A phenylalanine at the end of a helix is the most distinctive residue of this site on the condensin-1 complex subunit CAP-D2-like protein from flowering plants (Mesangiospermae). Leucines, isoleucines, an arginine and two aspartates share the surface with it.

Target sequence: MPILVQLMASSSATDVENTILLLMRCRQFQIDGSEACLRKMLPLVFSQDKSIYEAVENAFITIYVRKNPEETAKNLSNLAIDSNIGDLASLEFLIGALMSKGDLTSSTVCNL

Starting design, a three-helix minibinder of 64 residues: SDFEEEFEEDIKKGSEEELEEFLEDVKRAQERVKNSGSDDREAFEEQTKVLIRVLKKRLEELRN

In silico complex, binder last:
């Protein structure tokens, strides 16, 4: 997966979008190392390209957001534990955006 | 190589239907990147060929 991770820095939004999709699929199959690779999408939440942002948001929802708020909180806590300061800023931004949209509940956030 | 072996091992738990869906997603992503005219399209295709090769091999094993 290393070259796919490098393609997230591509100037082509199509490359970035499809790279995120494939890493999301790898993570869904729980392929070793896929979690670390998928986490590298987090800084892309600040992209000015709407299609890139939406790809990141969709992968985030697909992998980490579950119907059960307690399970969601566990997933987000595990993600935050291994995150650096920049990734935590990305996570805070996504959580705020998803609460705004109703994709995350306040009960999930309180369990963080 | 280490990735290919790890990928091959990890997808063994997938059903034929799940692996077919994954393979279709990879092929569709290759087509979209190729059609975009990206400077990186050859690198994208190179990496994803490994995924396609392993997925096809496993699907053939399940069908025999």
């Amino acid at each position: 997966m290393p070259i796919l991770v490098q393609l997230m820095a591509s100037s082509s939004a199509t490359d970035v979008e499809n790279t995120i999709l494939l890493l999301m699929r790898c993570r869904q199959f729980q392929i070793d190392g896929s979690e670390a690779c998928l986490r590298k999408m987090l800084p892309l939440v600040f992209s000015q390209d709407k299609s890139i942002y939406e790809a990141v948001e969709n992968a985030f929802i697909t992998i980490y957001v579950r119907k059960n708020p307690e399970e969601t909180a566990k997933n987000l806590s595990n993600l935050a534990i291994d995150s650096n300061i920049g990734d935590l800023a990305s996570l805070e931004f996504l959580i705020g955006a998803l609460m705004s949209k109703g994709d995350l509940t306040s009960s999930t956030v309180c369990n963080l | 190589s280490d990735f290919e072996e790890e990928f091959e091992e990890d997808i063994k738990k997938g059903s034929e239907e799940e692996l077919e869906e994954f393979l279709e997603d990879v092929k569709r992503a290759q087509e979209r990147v190729k059609n975009s005219g990206s400077d990186d399209r050859e690198a994208f295709e190179e990496q994803t060929k490994v995924l396609i090769r392993v997925l096809k091999k496993r699907l053939e094993e399940l069908r025999n």

All structures were predicted, and each mutation's effect was judged from those models rather than measured. The starting sequence, the initial working design, had no reliable placement on the target.

The first mutant changed R to E at position 32, in helix 2, and S to R at position 36, in the following loop. Neither original residue had a defined partner. It underperformed in silico and still did not dock convincingly, leaving no contacts to explain why.

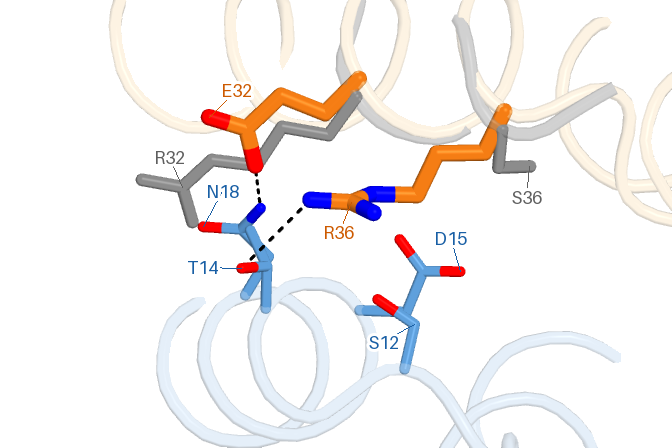
R to E at position 32 and S to R at position 36 near target D15 and N18, with the old binder overlaid on the new pose (old side chains gray, new orange, target blue). Throughout, dashed lines are the polar contacts of just the one model drawn; the description keeps to bonds found in a majority of the models.

Again from the undocked start, four mutations were combined: E to K at position 6, A to F at position 29, R to S at position 32 and Q to M at position 47. This mutant ranked better and became the working design. Binder F29 settled among target L4, L7, T19 and L22, and binder M47 met target L4. Binder S32 hydrogen-bonded to target D15 and N18, while binder K6 formed a salt bridge with target D32. A ring filling a hydrophobic patch plausibly anchored the pose, though no single mutation could be credited.

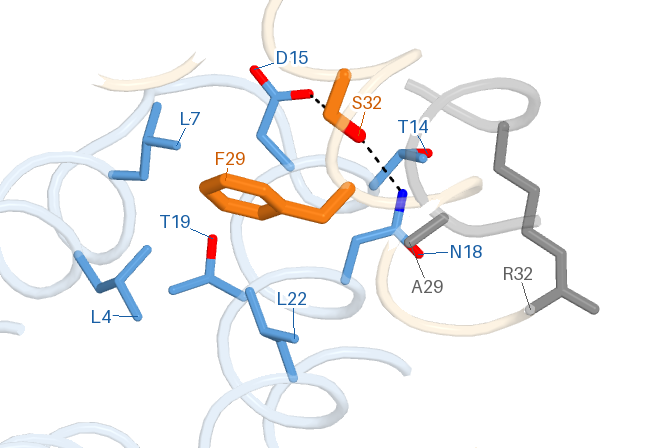
A to F at position 29 and R to S at position 32, with target L4, L7, D15, N18, T19 and L22.

Next came D to A at position 2, which had no steady contact, and F to W at position 22, whose ring lay against target R25, C26, F29 and I31. Predicted binding was severely impaired, and the pose became uncertain. The larger indole may not have fitted.

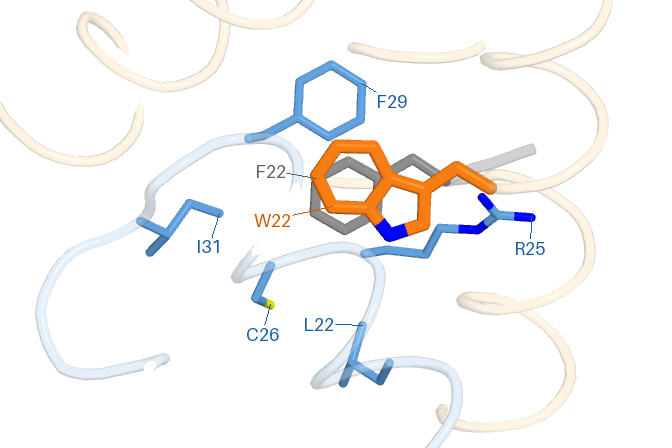
F to W at position 22, with target L22, R25, C26, F29 and I31.

K to F at position 6 replaced the lysine paired with target D32, while V to A at position 33 shortened a residue grazing target L7. The mutant ranked far worse, with no dependable pose. A phenyl ring cannot complement a carboxylate, but the shortened side chain may also have mattered.

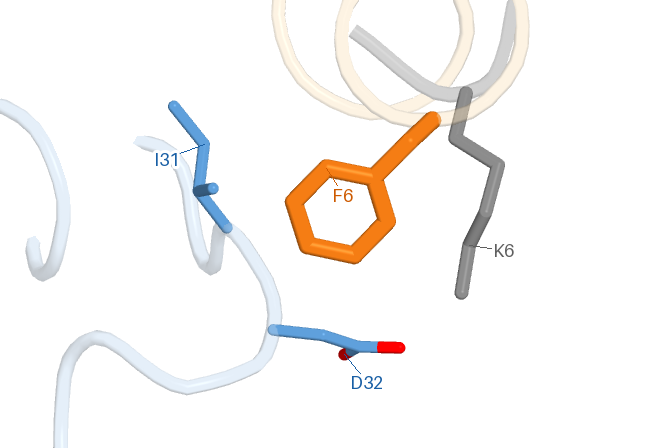
K to F at position 6, with target I31 and D32.

Another mutant combined K to N at position 6, I to K at position 11, E to Y at position 18 and D to E at position 25. The old residues had, respectively, paired with target D32, rested on target F29, brushed that same ring and paired with target R25. It underperformed badly in silico and lost its placement. Putting a charge beside the target's ring was one possible cause among several.

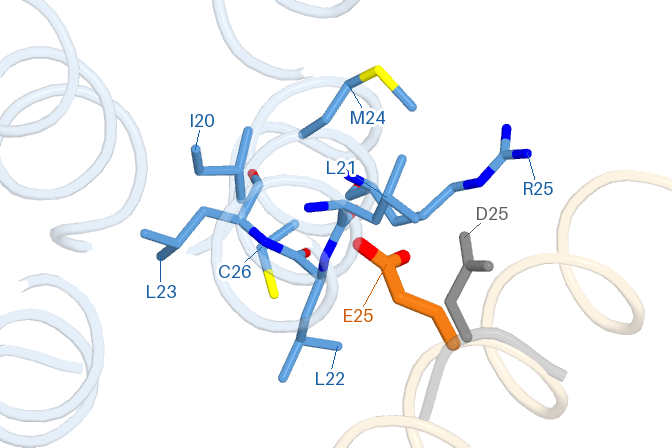
D to E at position 25 near target L21, L22 and R25, with the mutant overlaid on the earlier pose.

D to Q at position 25 neutralized the partner of target R25, and F to W at position 29 enlarged the ring among the target's leucines. A weaker binder was expected, and docking was unreliable. Lost charge pairing or crowding could each have been responsible.

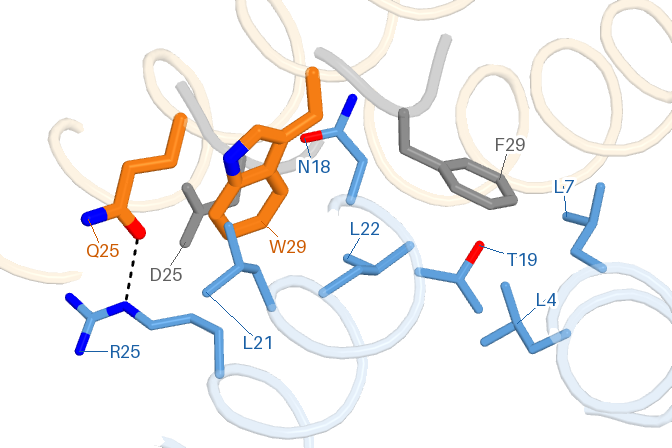
D to Q at position 25 and F to W at position 29, with target L4, L7, L22 and R25.

The following mutant carried D to E at position 10, I to M at position 11, S to N at position 32 and D to F at position 40. The originals had touched target I31, F29, D15 with N18, and I3 with Q6, respectively. It ranked much worse and had no settled pose. Three mutations were conservative, but all four altered interface shape, so the cause remained unclear.

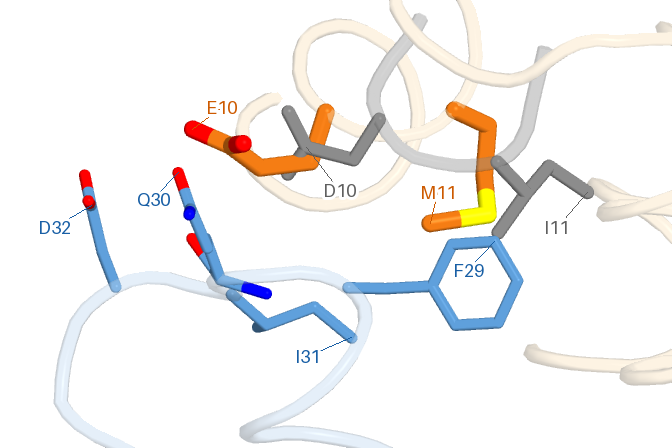
D to E at position 10 and I to M at position 11, with target F29 and I31.

D to W at position 10 and G to Y at position 14 put aromatics where an aspartate had met target I31 and a loop glycine had skimmed target F29. The mutant was predicted to bind far more weakly and no longer docked clearly. Perhaps the rings lacked room, or the loop needed glycine's flexibility.

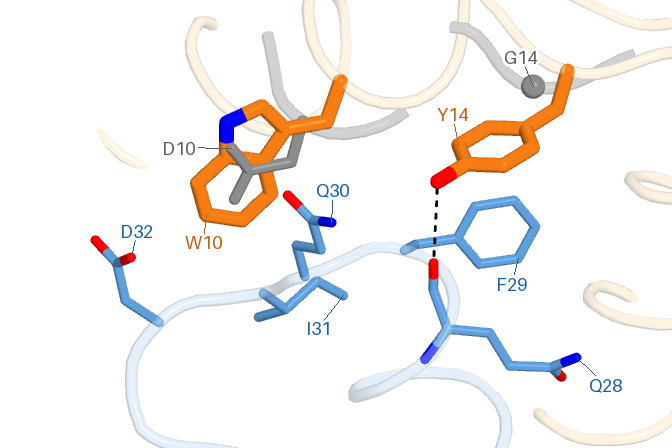
D to W at position 10 and G to Y at position 14, with target F29, Q30 and I31.

S to H at position 36 and A to Q at position 43 lengthened residues that scarcely reached target L7 and I3, respectively. The pair outperformed the working design in silico and was carried forward. Binder H36 now lay on target L7 and hydrogen-bonded to target D15, while binder Q43 packed against target I3. Both probably filled gaps at the rim.

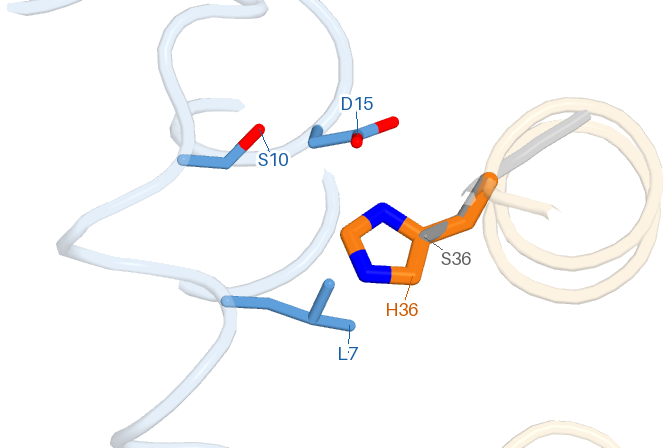
S to H at position 36, with target L7, S10 and D15.

E to D at position 21 shortened a salt-bridge partner of target R25, and S to L at position 32 removed the hydroxyl bonded to target D15. This was predicted to impair binding. The salt bridge survived, and the leucine touched target L7 and D15, but binder D25, Q43 and F44 each lost packing as other contacts formed near the target's N terminus. The bulkier residue may have traded a hydrogen bond for a shifted fit.

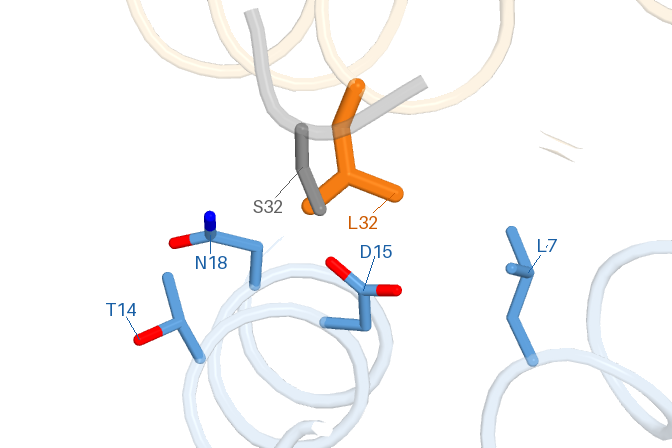
S to L at position 32, with target L7, D15 and N18.

F to H at position 22 and F to R at position 29 replaced both of helix 2's phenyl rings, one beside target C26 and F29, the other among the leucines. The ranking fell sharply, and no credible pose remained. Polar side chains presumably suited these largely nonpolar surfaces poorly.

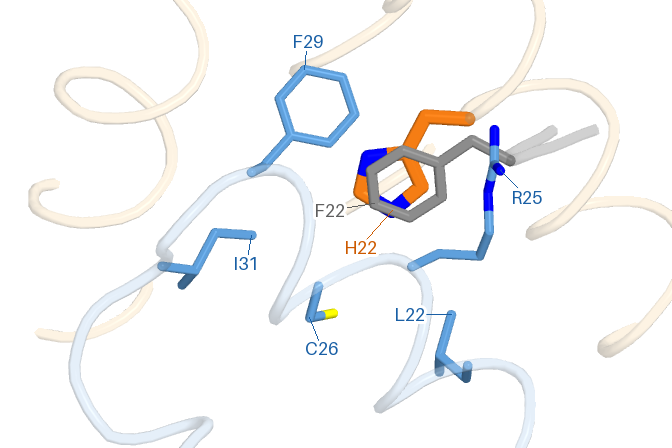
F to H at position 22, with target L22, R25, C26, F29 and I31.

I to T at position 11 and E to N at position 18 altered two neighbors of target F29, the first packed against it and the second only brushing it. A much weaker binder was expected. Both new residues hardly reached the ring, suggesting that isoleucine's hydrophobic bulk had mattered.

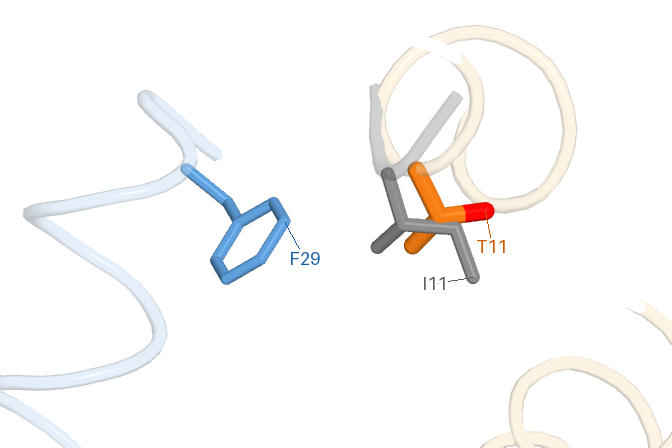
I to T at position 11, with target F29.

In helix 3, D to I at position 40 and Q to M at position 43 made two residues touching target I3 hydrophobic. The mutant ranked worse. The methionine kept its contact, but the isoleucine found no steady partner and binder M47 left target L4. Added hydrophobicity apparently did not bring closer packing.

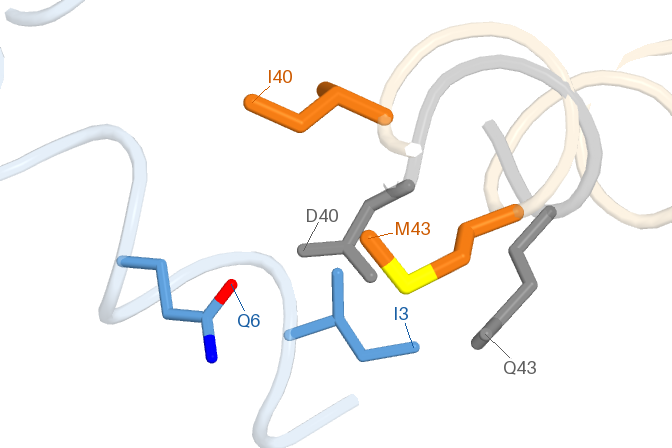
D to I at position 40 and Q to M at position 43, with target I3 and Q6.

A broader mutant combined F to Q at position 22, D to Y at position 25, H to R at position 36 and F to K at position 44. Between them, the first two originals had engaged target R25, C26, F29 and I31, and the others target I3, L4, L7 and D15. It underperformed heavily in silico, without a trustworthy pose. Losing two rings and a salt bridge together was probably too much.

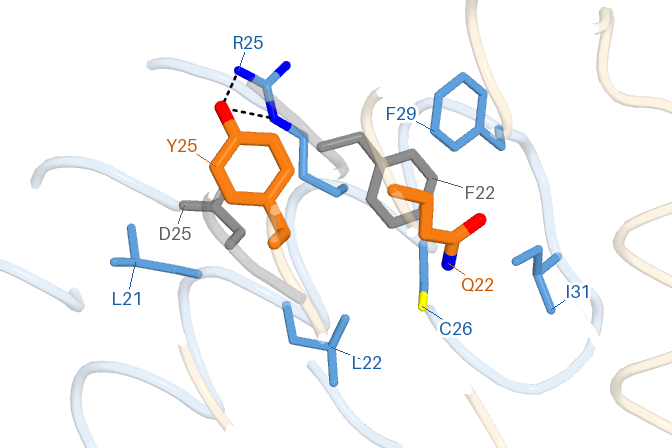
F to Q at position 22 and D to Y at position 25, with target R25, C26, F29 and I31.

K to R at position 13 changed a loop residue that grazed target F29 and Q30, and F to L at position 44 shrank one resting on target I3, L4 and L7. Predicted binding improved greatly, making this the working design. Binder R13 hydrogen-bonded to the backbone of target F29, and binder L44 retained target I3 and L4. Binder F3, F22 and R28 gained contacts with target M1, L22 and N18, respectively, although binder M47 left target L4. The new bond, closer seating allowed by leucine, or both could explain the gain.

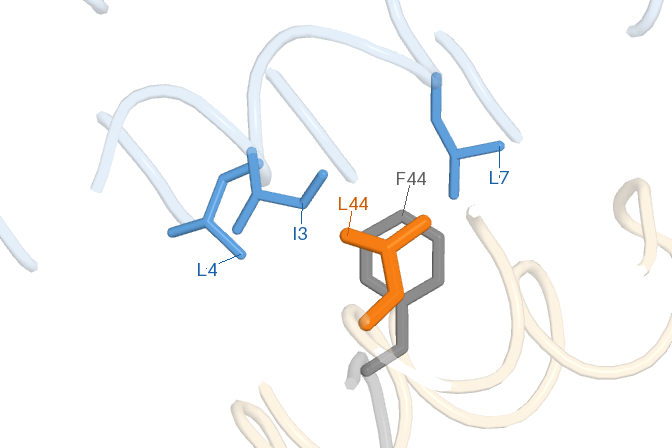
F to L at position 44, with target I3, L4 and L7.

Then came F to L at position 3, D to G at position 10, Q to E at position 43 and V to Q at position 50. The first three originals had touched target M1, I31 and I3, respectively, and the valine had no steady partner. The mutant ranked far worse. Binder L3 and G10 made only glancing contacts, E43 stayed on target I3, and Q50 remained free. Packing rearranged elsewhere, and binder R28 lost its backbone bond to target N18. Glycine may also have destabilized helix 1.

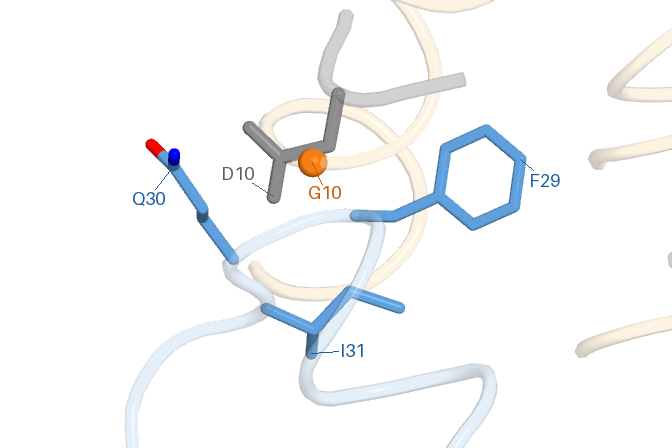
D to G at position 10, with target F29, Q30 and I31.

S to H at position 38 and L to M at position 51 changed helix 3 residues lacking steady contacts. The ranking was essentially unchanged, and the working design was kept. The histidine stayed free and the methionine just reached target L22 and C26, probably too lightly to matter.

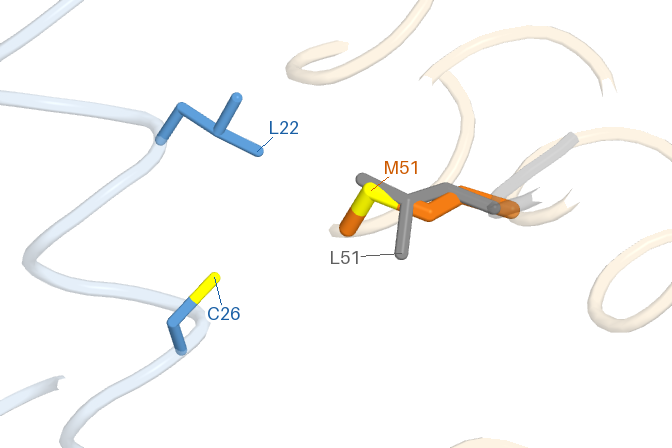
L to M at position 51, with target L22 and C26.

L to M at position 51 was also paired with D to K at position 40, where the aspartate now only brushed target Q6. This mutant performed about equally in silico and was not adopted. The lysine packed on target I3 and Q6, but binder F3 and K6 lost their packing on target M1 and D32, so gains and losses may have cancelled.

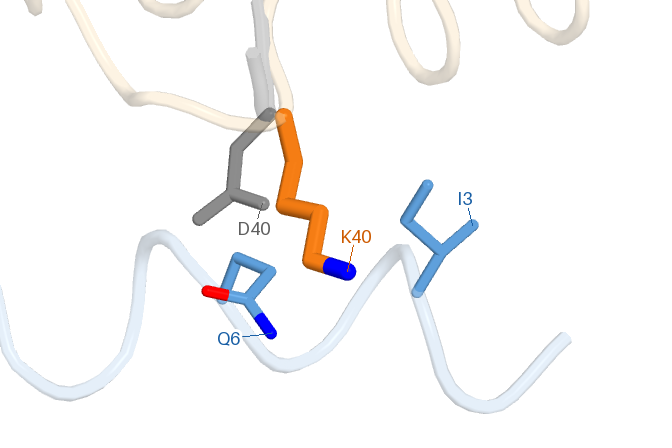
D to K at position 40, with target I3 and Q6.

The best design overall carried K6, R13, F29, S32, H36, Q43, L44 and M47. It ranked far above the start and had a confidently predicted interface.

Final sequence: SDFEEKFEEDIKRGSEEELEEFLEDVKRFQESVKNHGSDDREQLEEMTKVLIRVLKKRLEELRN

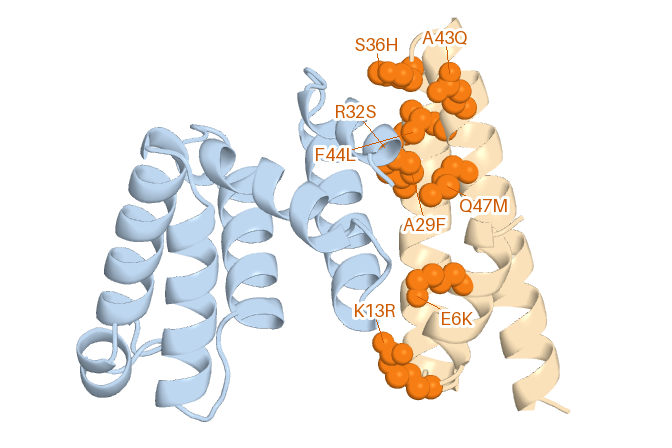
The final complex, with the target pale blue, the binder pale orange and the mutated side chains as orange spheres.

For this target, the predictions favored two phenylalanines on the binder's second helix: F29 among target L4, L7, T19 and L22, and F22 against target L22, R25, C26 and F29. They also favored hydrophobic binder I11 on the target's F29 ring, binder R13 bonded to that residue's backbone, and binder L44 on target I3 and L4. Around this core, the preferred binder residues were acidic E21 and D25 at target R25, small polar S32 at target D15 and N18, and H36 and Q43 covering target L7 and I3.

The models argued against tryptophan or polar residues at binder positions 22 and 29, polar residues at 11, larger side chains at 32, and replacing D10 or D25. Because mutations were always made together, these preferences remained inferences about individual positions.